# Side-chain swaps in a minibinder against Imm6

The target is the immunity protein Imm6 from Thermoactinomyces: MTGIMFGILKVGKAGLAIAWYEHLSEDAKAAYVLCLSEKILVLTRSYPWHQLIRNMMDMCWEWVEGKKYGADDLYYQFDDEEDGLIFIEGEKEVAESPQFMLILHTILEAICYIMWQAYKYEKKDYLPQILDLVSDESIEMDFMAKIKRIHGYQEEWSERLKEYLLKNYPARSDKQIKREELLKLIS

The starting binder has 68 residues: MKTKDELFDEVLEFIEENGLSEEDAEEVIKAYKVFAAHSPDGRKIPGGRIDMFFRVIRRYLKKKRRAQ

Computed backbone of the complex, before any changes:
């Protein structure tokens, strides 16, 4: 457990353990958190603000699949002064519910991870402040730590995705992610 | 970047600096508790997330005052 929590086991000479996600391509790391986020996004379907999250996730998928947007394009959609995702926290049902806040923050961790990957991909010298602490370790330490506490989350979704991605999208692969393949695994 | 305890201190400063009524202060503290409910002790919250929290609070308070 201790090693898995940070993606690093205890330090040793040849005992440096690497986290499971280090064996994935960069796009596969991003697709993992997005795909799991799709399963919890359904919990928000009845609310009008659901569509804002849906739209942002679609932009994130299009970046992962084909780099359609620039990093700044993703960030501007996230931080828009009128329709930015940041204001969903102020919706009454979210602001008054630790469970809905957890759902929102879990999806935000995934979105922030994709934005961080986009800035890294473009080799930008700076990051928006919301991305300050994002790293590959966020996959386990922030995203997975939150999603596991959401009612209805099924660990088998993660297990299926890990197995498939490790086999088909190993580190340094340039194989294009196709969201439909991944979504079918946990449908 | 701040821990949730450091953020709470900032929330108290916000309440004082903006002269919030007892009712509004209680609502802001409640919002903080929901915002931080799943943050582990000692884990730093990015400055941008903190900024986001206060932007949401200011917008809520502005709307509430206009509705009164």
């Amino acid at each position: 457990m201790t090693g898995i929590m940070f993606g690093i086991l205890k330090v040793g000479k040849a005992g440096l353990a690497i986290a499971w996600y280090e064996h994935l391509s960069e796009d596969a790391k991003a697709a993992y958190v997005l795909c799991l986020s799709e399963k919890i996004l359904v919990l928000t379907r009845s609310y009008p603000w659901h569509q804002l999250i849906r739209n942002m996730m679609d932009m994130c998928w299009e970046w992962v699949e084909g780099k359609k947007y620039g990093a700044d394009d993703l960030y501007y959609q996230f931080d828009d002064e009128e329709d930015g995702l940041i204001f969903i926290e102020g919706e009454k049902e979210v602001a008054e519910s630790p469970q809905f806040m957890l759902i929102l923050h879990t999806i935000l961790e995934a979105i922030c991870y994709i934005m961080w990957q986009a800035y890294k991909y473009e080799k930008k010298d700076y990051l928006p402040q919301i991305l300050d602490l994002v790293s590959d370790e966020s996959i386990e330490m922030d995203f997975m730590a939150k999603i596991k506490r959401i009612h209805g989350y099924q660990e088998e979704w993660s297990e299926r995705l890990k197995e498939y991605l490790l086999k088909n999208y190993p580190a340094r692969s340039d194989k294009q992610i196709k969201r439909e393949e991944l979504l079918k695994l946990i449908s | 970047m701040k821990t949730k305890d450091e953020l709470f201190d900032e929330v108290l400063e916000f309440i004082e600096e903006n002269g919030l009524s007892e009712e509004d202060a209680e609502e802001v503290i409640k919002a903080y508790k929901v915002f931080a409910a799943h943050s582990p002790d000692g884990r730093k919250i990015p400055g941008g997330r903190i900024d986001m929290f206060f932007r949401v609070i200011r917008r809520y308070l502005k709307k509430k005052r206009r509705a009164q």

The site on Imm6 is largely helical. From the binder's second helix, V34, F35 and H38 meet a target surface that includes A95, P98, M101, L102, H105 and R149. From its third helix, M52, V56 and R59 cover the region around target I86 and F87, while R55 pairs with target D79 and E81.

Every structure and outcome here is computed, not measured. Each trial makes one or more swaps in the incumbent, the best binder so far.

1. What does H38A do in the second helix? Predicted affinity rises sharply, and this variant becomes the incumbent. Histidine hydrogen-bonds to the backbone of target P98 and leans on L102 and R149. Alanine instead nestles against target M101, L102 and H105, keeping the backbone hydrogen bond to R149, to which binder A37 now also bonds. A methyl group probably lets the helix sit closer than a ring allows.

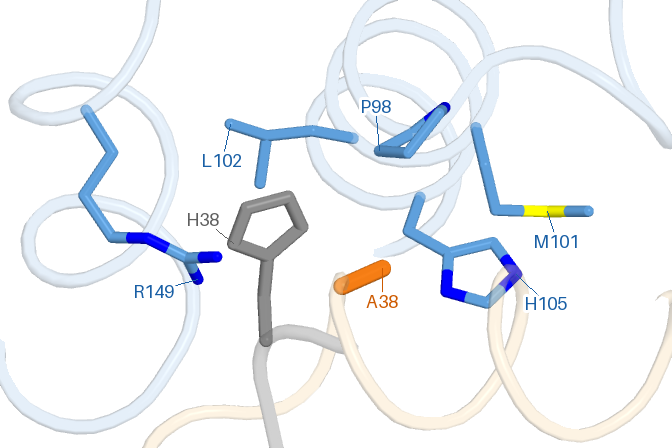
H38A beside target P98, M101, L102, H105 and R149, with the old side chain gray, the new one orange and the target's residues blue. Throughout, dashed lines are the polar contacts of just the one model drawn; the text counts only contacts that most of the models share.

2. How does S39E fare in the adjoining loop? The design is predicted to bind more tightly, and the swap is kept. Serine only grazes target R149, whereas glutamate hydrogen-bonds to and rests against target H105 and forms a salt bridge with K146. These gains seem to outweigh the nearby negative charge of target E109 and binder V34's lost contact with target P98.

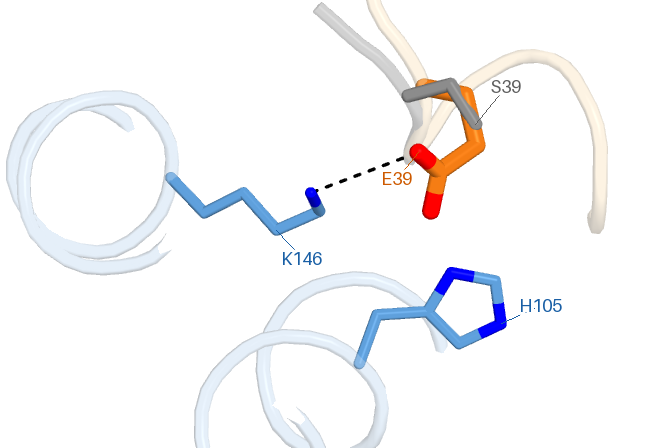
S39E with target H105 and K146.

3. What follows from E39Y+V56L, in that loop and the third helix? The variant is far inferior by the score and is set aside. In the incumbent, E39 engages target H105 and K146, and V56 lies against target F87 and E89. The variant cannot be placed reliably on the target, so there are no new contacts to read, and neither swap can be blamed alone.

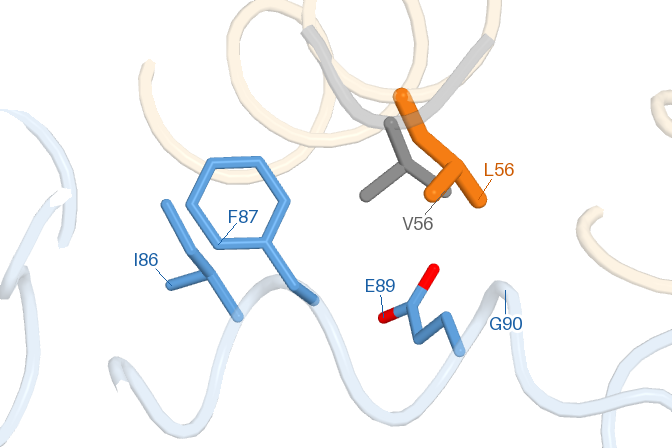
V56L with target I86, F87, E89 and G90.

4. What about E39T on its own? Predicted affinity falls, so glutamate stays. Threonine gives up the bonds to target H105 and K146 and merely brushes R149, as serine does. Both small hydroxyl side chains appear to lack the reach and charge that this spot rewards.

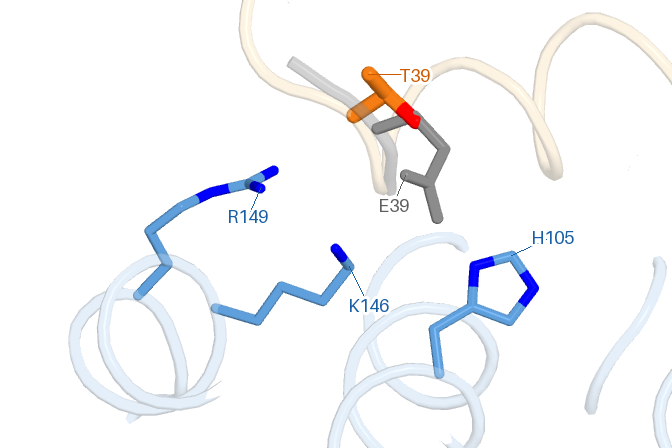
E39T with target H105, K146 and R149.

5. Does R49K, in the third helix, make a difference? Predicted affinity is essentially unchanged, and the incumbent stands. Lysine preserves arginine's salt bridge to target E109, though it lies near the positive target K146. Elsewhere, binder R43 gains a hydrogen bond to the backbone of target M141, and binder E39 stops resting on target H105. The two cations seem interchangeable here.

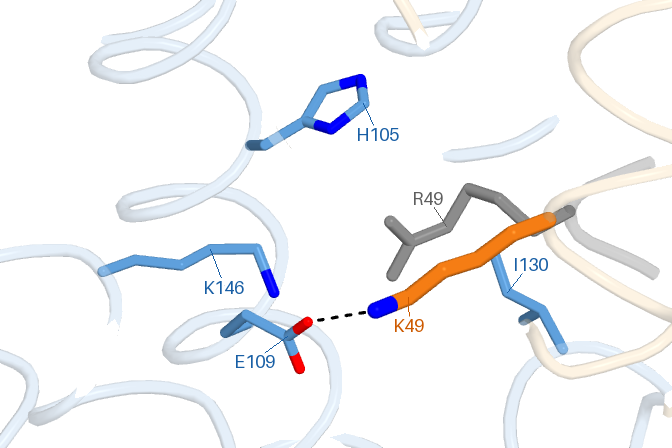
R49K with target H105, E109, I130 and K146.

6. What happens when A38Q+V56G alters both contact helices? The variant is about level by the score and is not adopted. Glutamine retains alanine's contacts, but binder A37 loses its bond to target R149, and binder E39 its hold on target H105. Glycine gives up valine's packing against target F87 and E89, while binder E27 gains a salt bridge to target K92. A level result for a pair can conceal opposing effects.

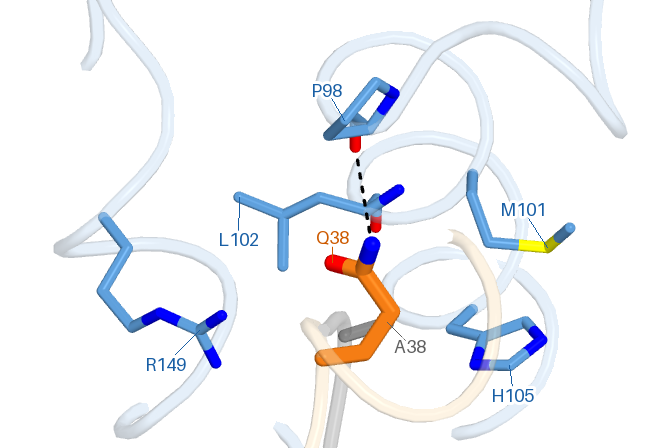
A38Q with target P98, M101, L102, H105 and R149.

7. How does the interface respond to A38R? Predicted affinity falls steeply, and alanine stays. No dependable bound arrangement emerges, so any explanation is inference. Alanine fits closely against target M101, L102 and H105, and arginine would bring both bulk to that space and a positive charge near target R149.

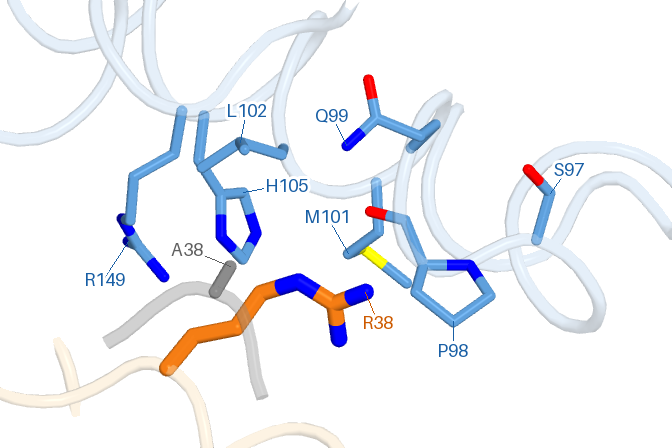
A38R amid target residues including P98, M101, L102, H105 and R149.

8. What does F35L do, one helical turn earlier? The design is predicted to bind much more weakly and is dropped. Phenylalanine spans target E89 and H105, but leucine reaches only H105, and binder A38 and E39 both lose their packing against that histidine. Hydrophobicity alone seems insufficient: the broad, flat ring may organize this whole patch.

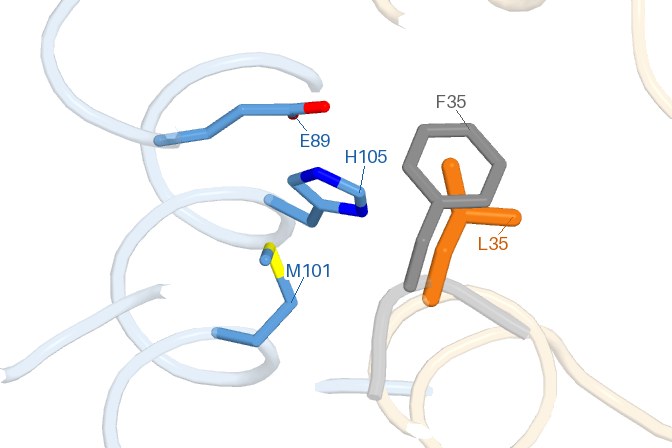
F35L with target E89, M101 and H105.

9. Does K30H, farther back along the second helix, matter? Predicted affinity holds about steady, leaving the incumbent in place. Lysine makes only glancing contact with target E96, and histidine does the same with target A95. Trading one marginal contact for another plausibly changes little.

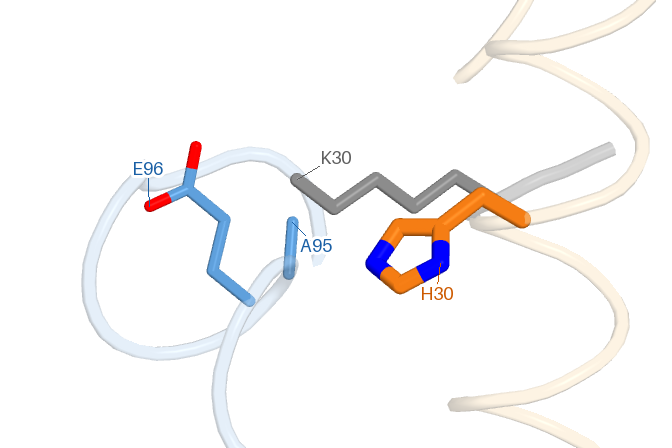
K30H with target A95 and E96.

10. And if K30E reverses the charge there? The variant is again level by the score, and lysine is retained. Glutamate finds no lasting partner, so even the faint contact with target E96 goes. At the edge of the interface, a side chain can probably turn toward solvent and avoid a like charge.

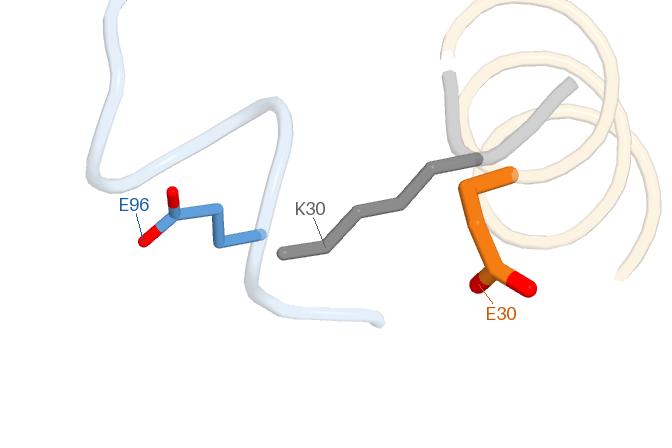
K30E with target E96.

11. What comes of A38E, which puts an acid near target R149? The design is predicted to bind more weakly, so alanine remains. Glutamate does form a salt bridge with target R149, but it loses alanine's packing against M101 and H105. The hydrogen bonds from binder A37 to target R149 and from binder E39 to target H105 also disappear. The new charge pair apparently cannot repay the disturbed fit.

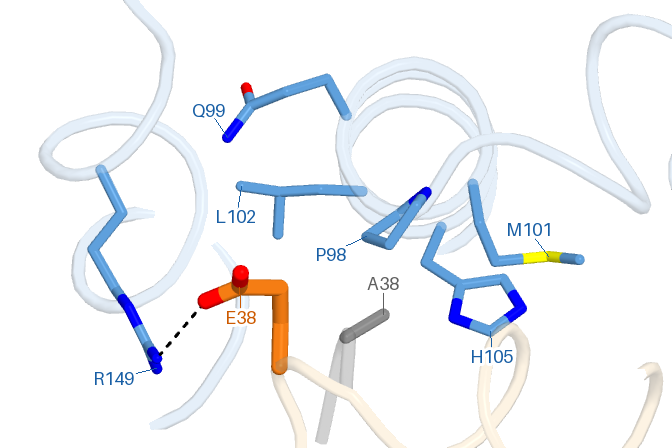
A38E with target P98, Q99, M101, L102, H105 and R149.

12. How does F35V+M52L compare, with one hydrophobic swap in each contact helix? It is far inferior by the score and is discarded. Valine touches target M101 in place of phenylalanine's partners, E89 and H105. Leucine keeps methionine's contact with target I86 but not the one it makes with I130 in the incumbent. Loss of the ring is a likely cause given trial 8, although this pair does not separate the two effects.

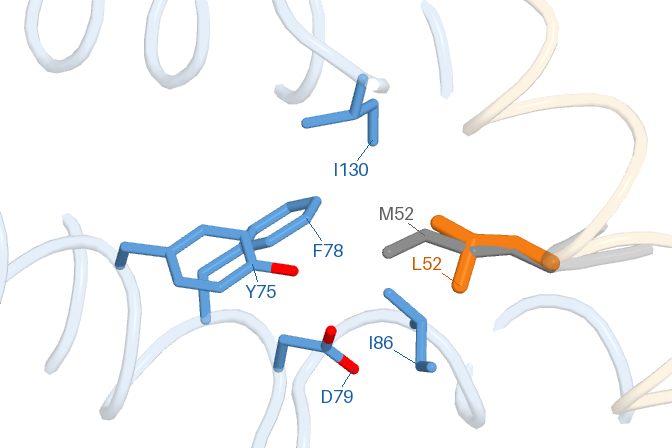
M52L with target Y75, F78, D79, I86 and I130.

13. What if V34A+A38Q shrinks one side chain of the second helix and lengthens another? Predicted affinity falls, and neither swap is kept. Valine covers target A95, E96 and M101, while alanine scarcely reaches M101. Glutamine loses target L102, and its backbone bond moves from target R149 to K146. Binder F35 also parts from target E89, suggesting a shifted helix to which either swap could contribute.

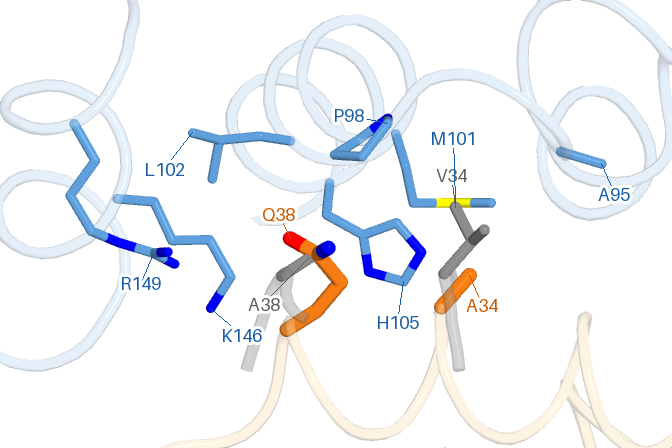
V34A+A38Q with target A95, P98, M101, L102, H105, K146 and R149.

14. Where does A31R+G47D lead? The variant is superior by the score, and both swaps enter the incumbent. In the second helix, alanine has no stable partner, whereas arginine lies against target A95. In the third, glycine skims target Q129 and aspartate makes no persistent contact. Binder K30 also gains a salt bridge to target E96, and binder V34 regains target P98. The new contacts cluster near R31, but neither swap is tested alone.

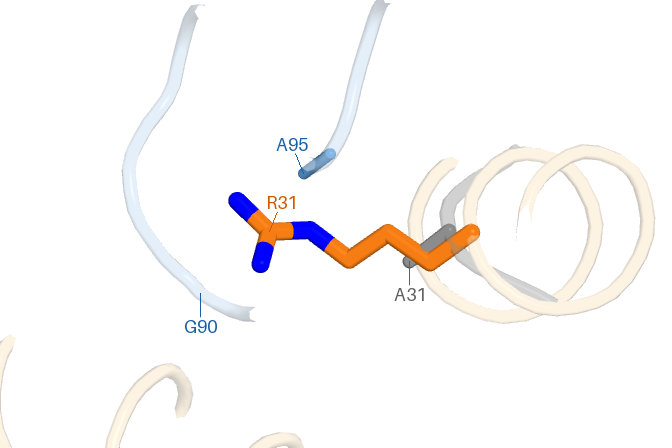
A31R with target G90 and A95.

15. What is the effect of removing a charge with R49V? Predicted affinity rises, and valine is carried forward. Arginine bridges to target E109 but, in this incumbent, also sits near the positive target K146. Valine has no lasting target contact, yet binder R43 and R55 gain hydrogen bonds to the backbones of target M141 and D79, respectively. Removing a long cation may ease repulsion or crowding and let its neighbors settle.

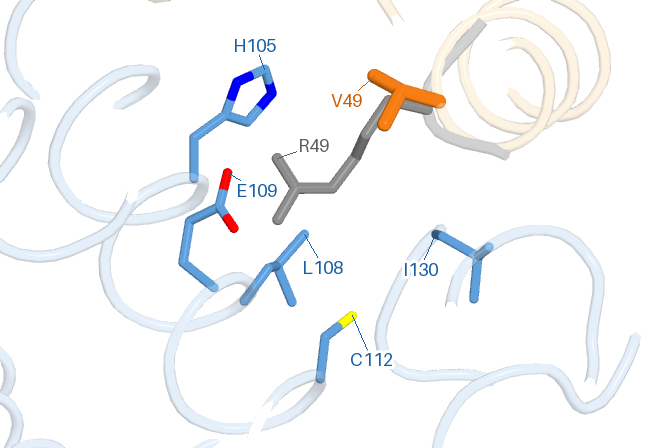
R49V with target H105, L108, E109, C112 and I130.

16. How does an aromatic ring in the third helix, V56Y, fare? The design is predicted to bind more weakly, and valine stays. Tyrosine keeps contact with target E89 but trades F87 for G90, and binder R55 loses its bond to the backbone of target D79. The ring may be too large to sit against target F87 as valine does.

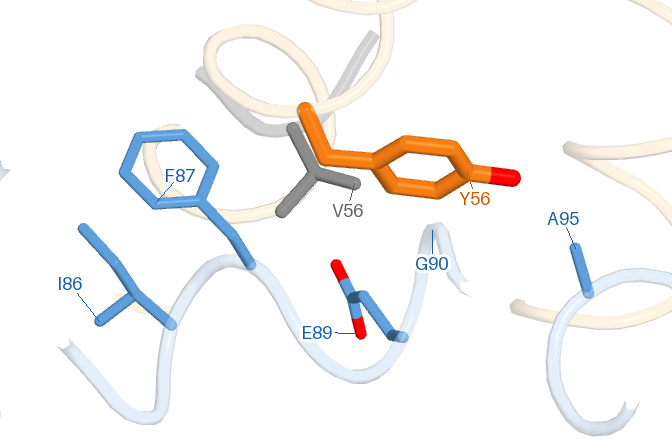
V56Y with target I86, F87, E89, G90 and A95.

17. What does A38Q do by itself? It is inferior by the score, so the incumbent holds. Like alanine, glutamine meets target M101, L102 and H105, and it adds a hydrogen bond to the backbone of P98. However, the hydrogen bonds from binder E39 to target H105 and from binder R43 to target M141 vanish. Extra length here seems to come at the expense of other contacts.

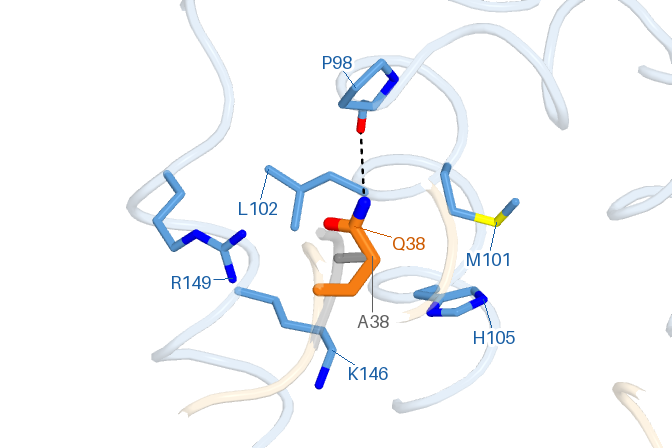
A38Q with target P98, M101, L102, H105, K146 and R149.

The best design comes from trial 15, carries A31R+H38A+S39E+G47D+R49V, and is predicted to bind far more tightly than the start, with a confidently modelled interface: MKTKDELFDEVLEFIEENGLSEEDAEEVIKRYKVFAAAEPDGRKIPDGVIDMFFRVIRRYLKKKRRAQ

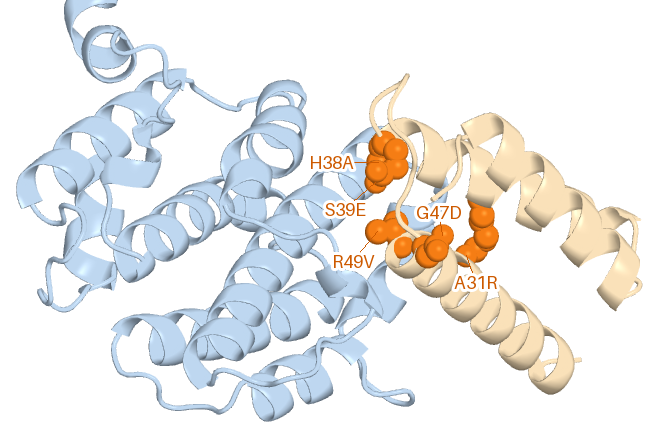
The whole final complex, with the target pale blue, the binder pale orange and the side chains that differ from the start as orange spheres.

What, then, does Imm6 want from a binder? The predictions favor a close fit around target M101, L102 and H105. That means a small alanine at binder position 38, a phenylalanine at 35 spanning target E89 and H105, and a glutamate at 39 reaching target H105 and K146. Binder V34 extends this patch, although its only swap comes in a pair. At the edge, binder position 30 tolerates either charge, and R31 and D47 are favored together.

In the binder's third helix, the predictions prefer valine to arginine at 49, and valine to tyrosine at 56, where glycine is tolerated in one paired trial. The modelled interface also has binder M52 on target I86 and L108, binder R59 on target F87, and salt bridges from binder R55 to target D79 and E81 and from the binder's loop residue R43 to target D142, though no trial isolates their worth.

The predictions argue against larger side chains at binder position 38, a smaller aliphatic one at 35 and short hydroxyl ones at 39. They also caution against valuing a salt bridge in isolation: predicted affinity falls when A38E adds one and rises when R49V removes one, so each swap is best judged together with what happens to its neighbors.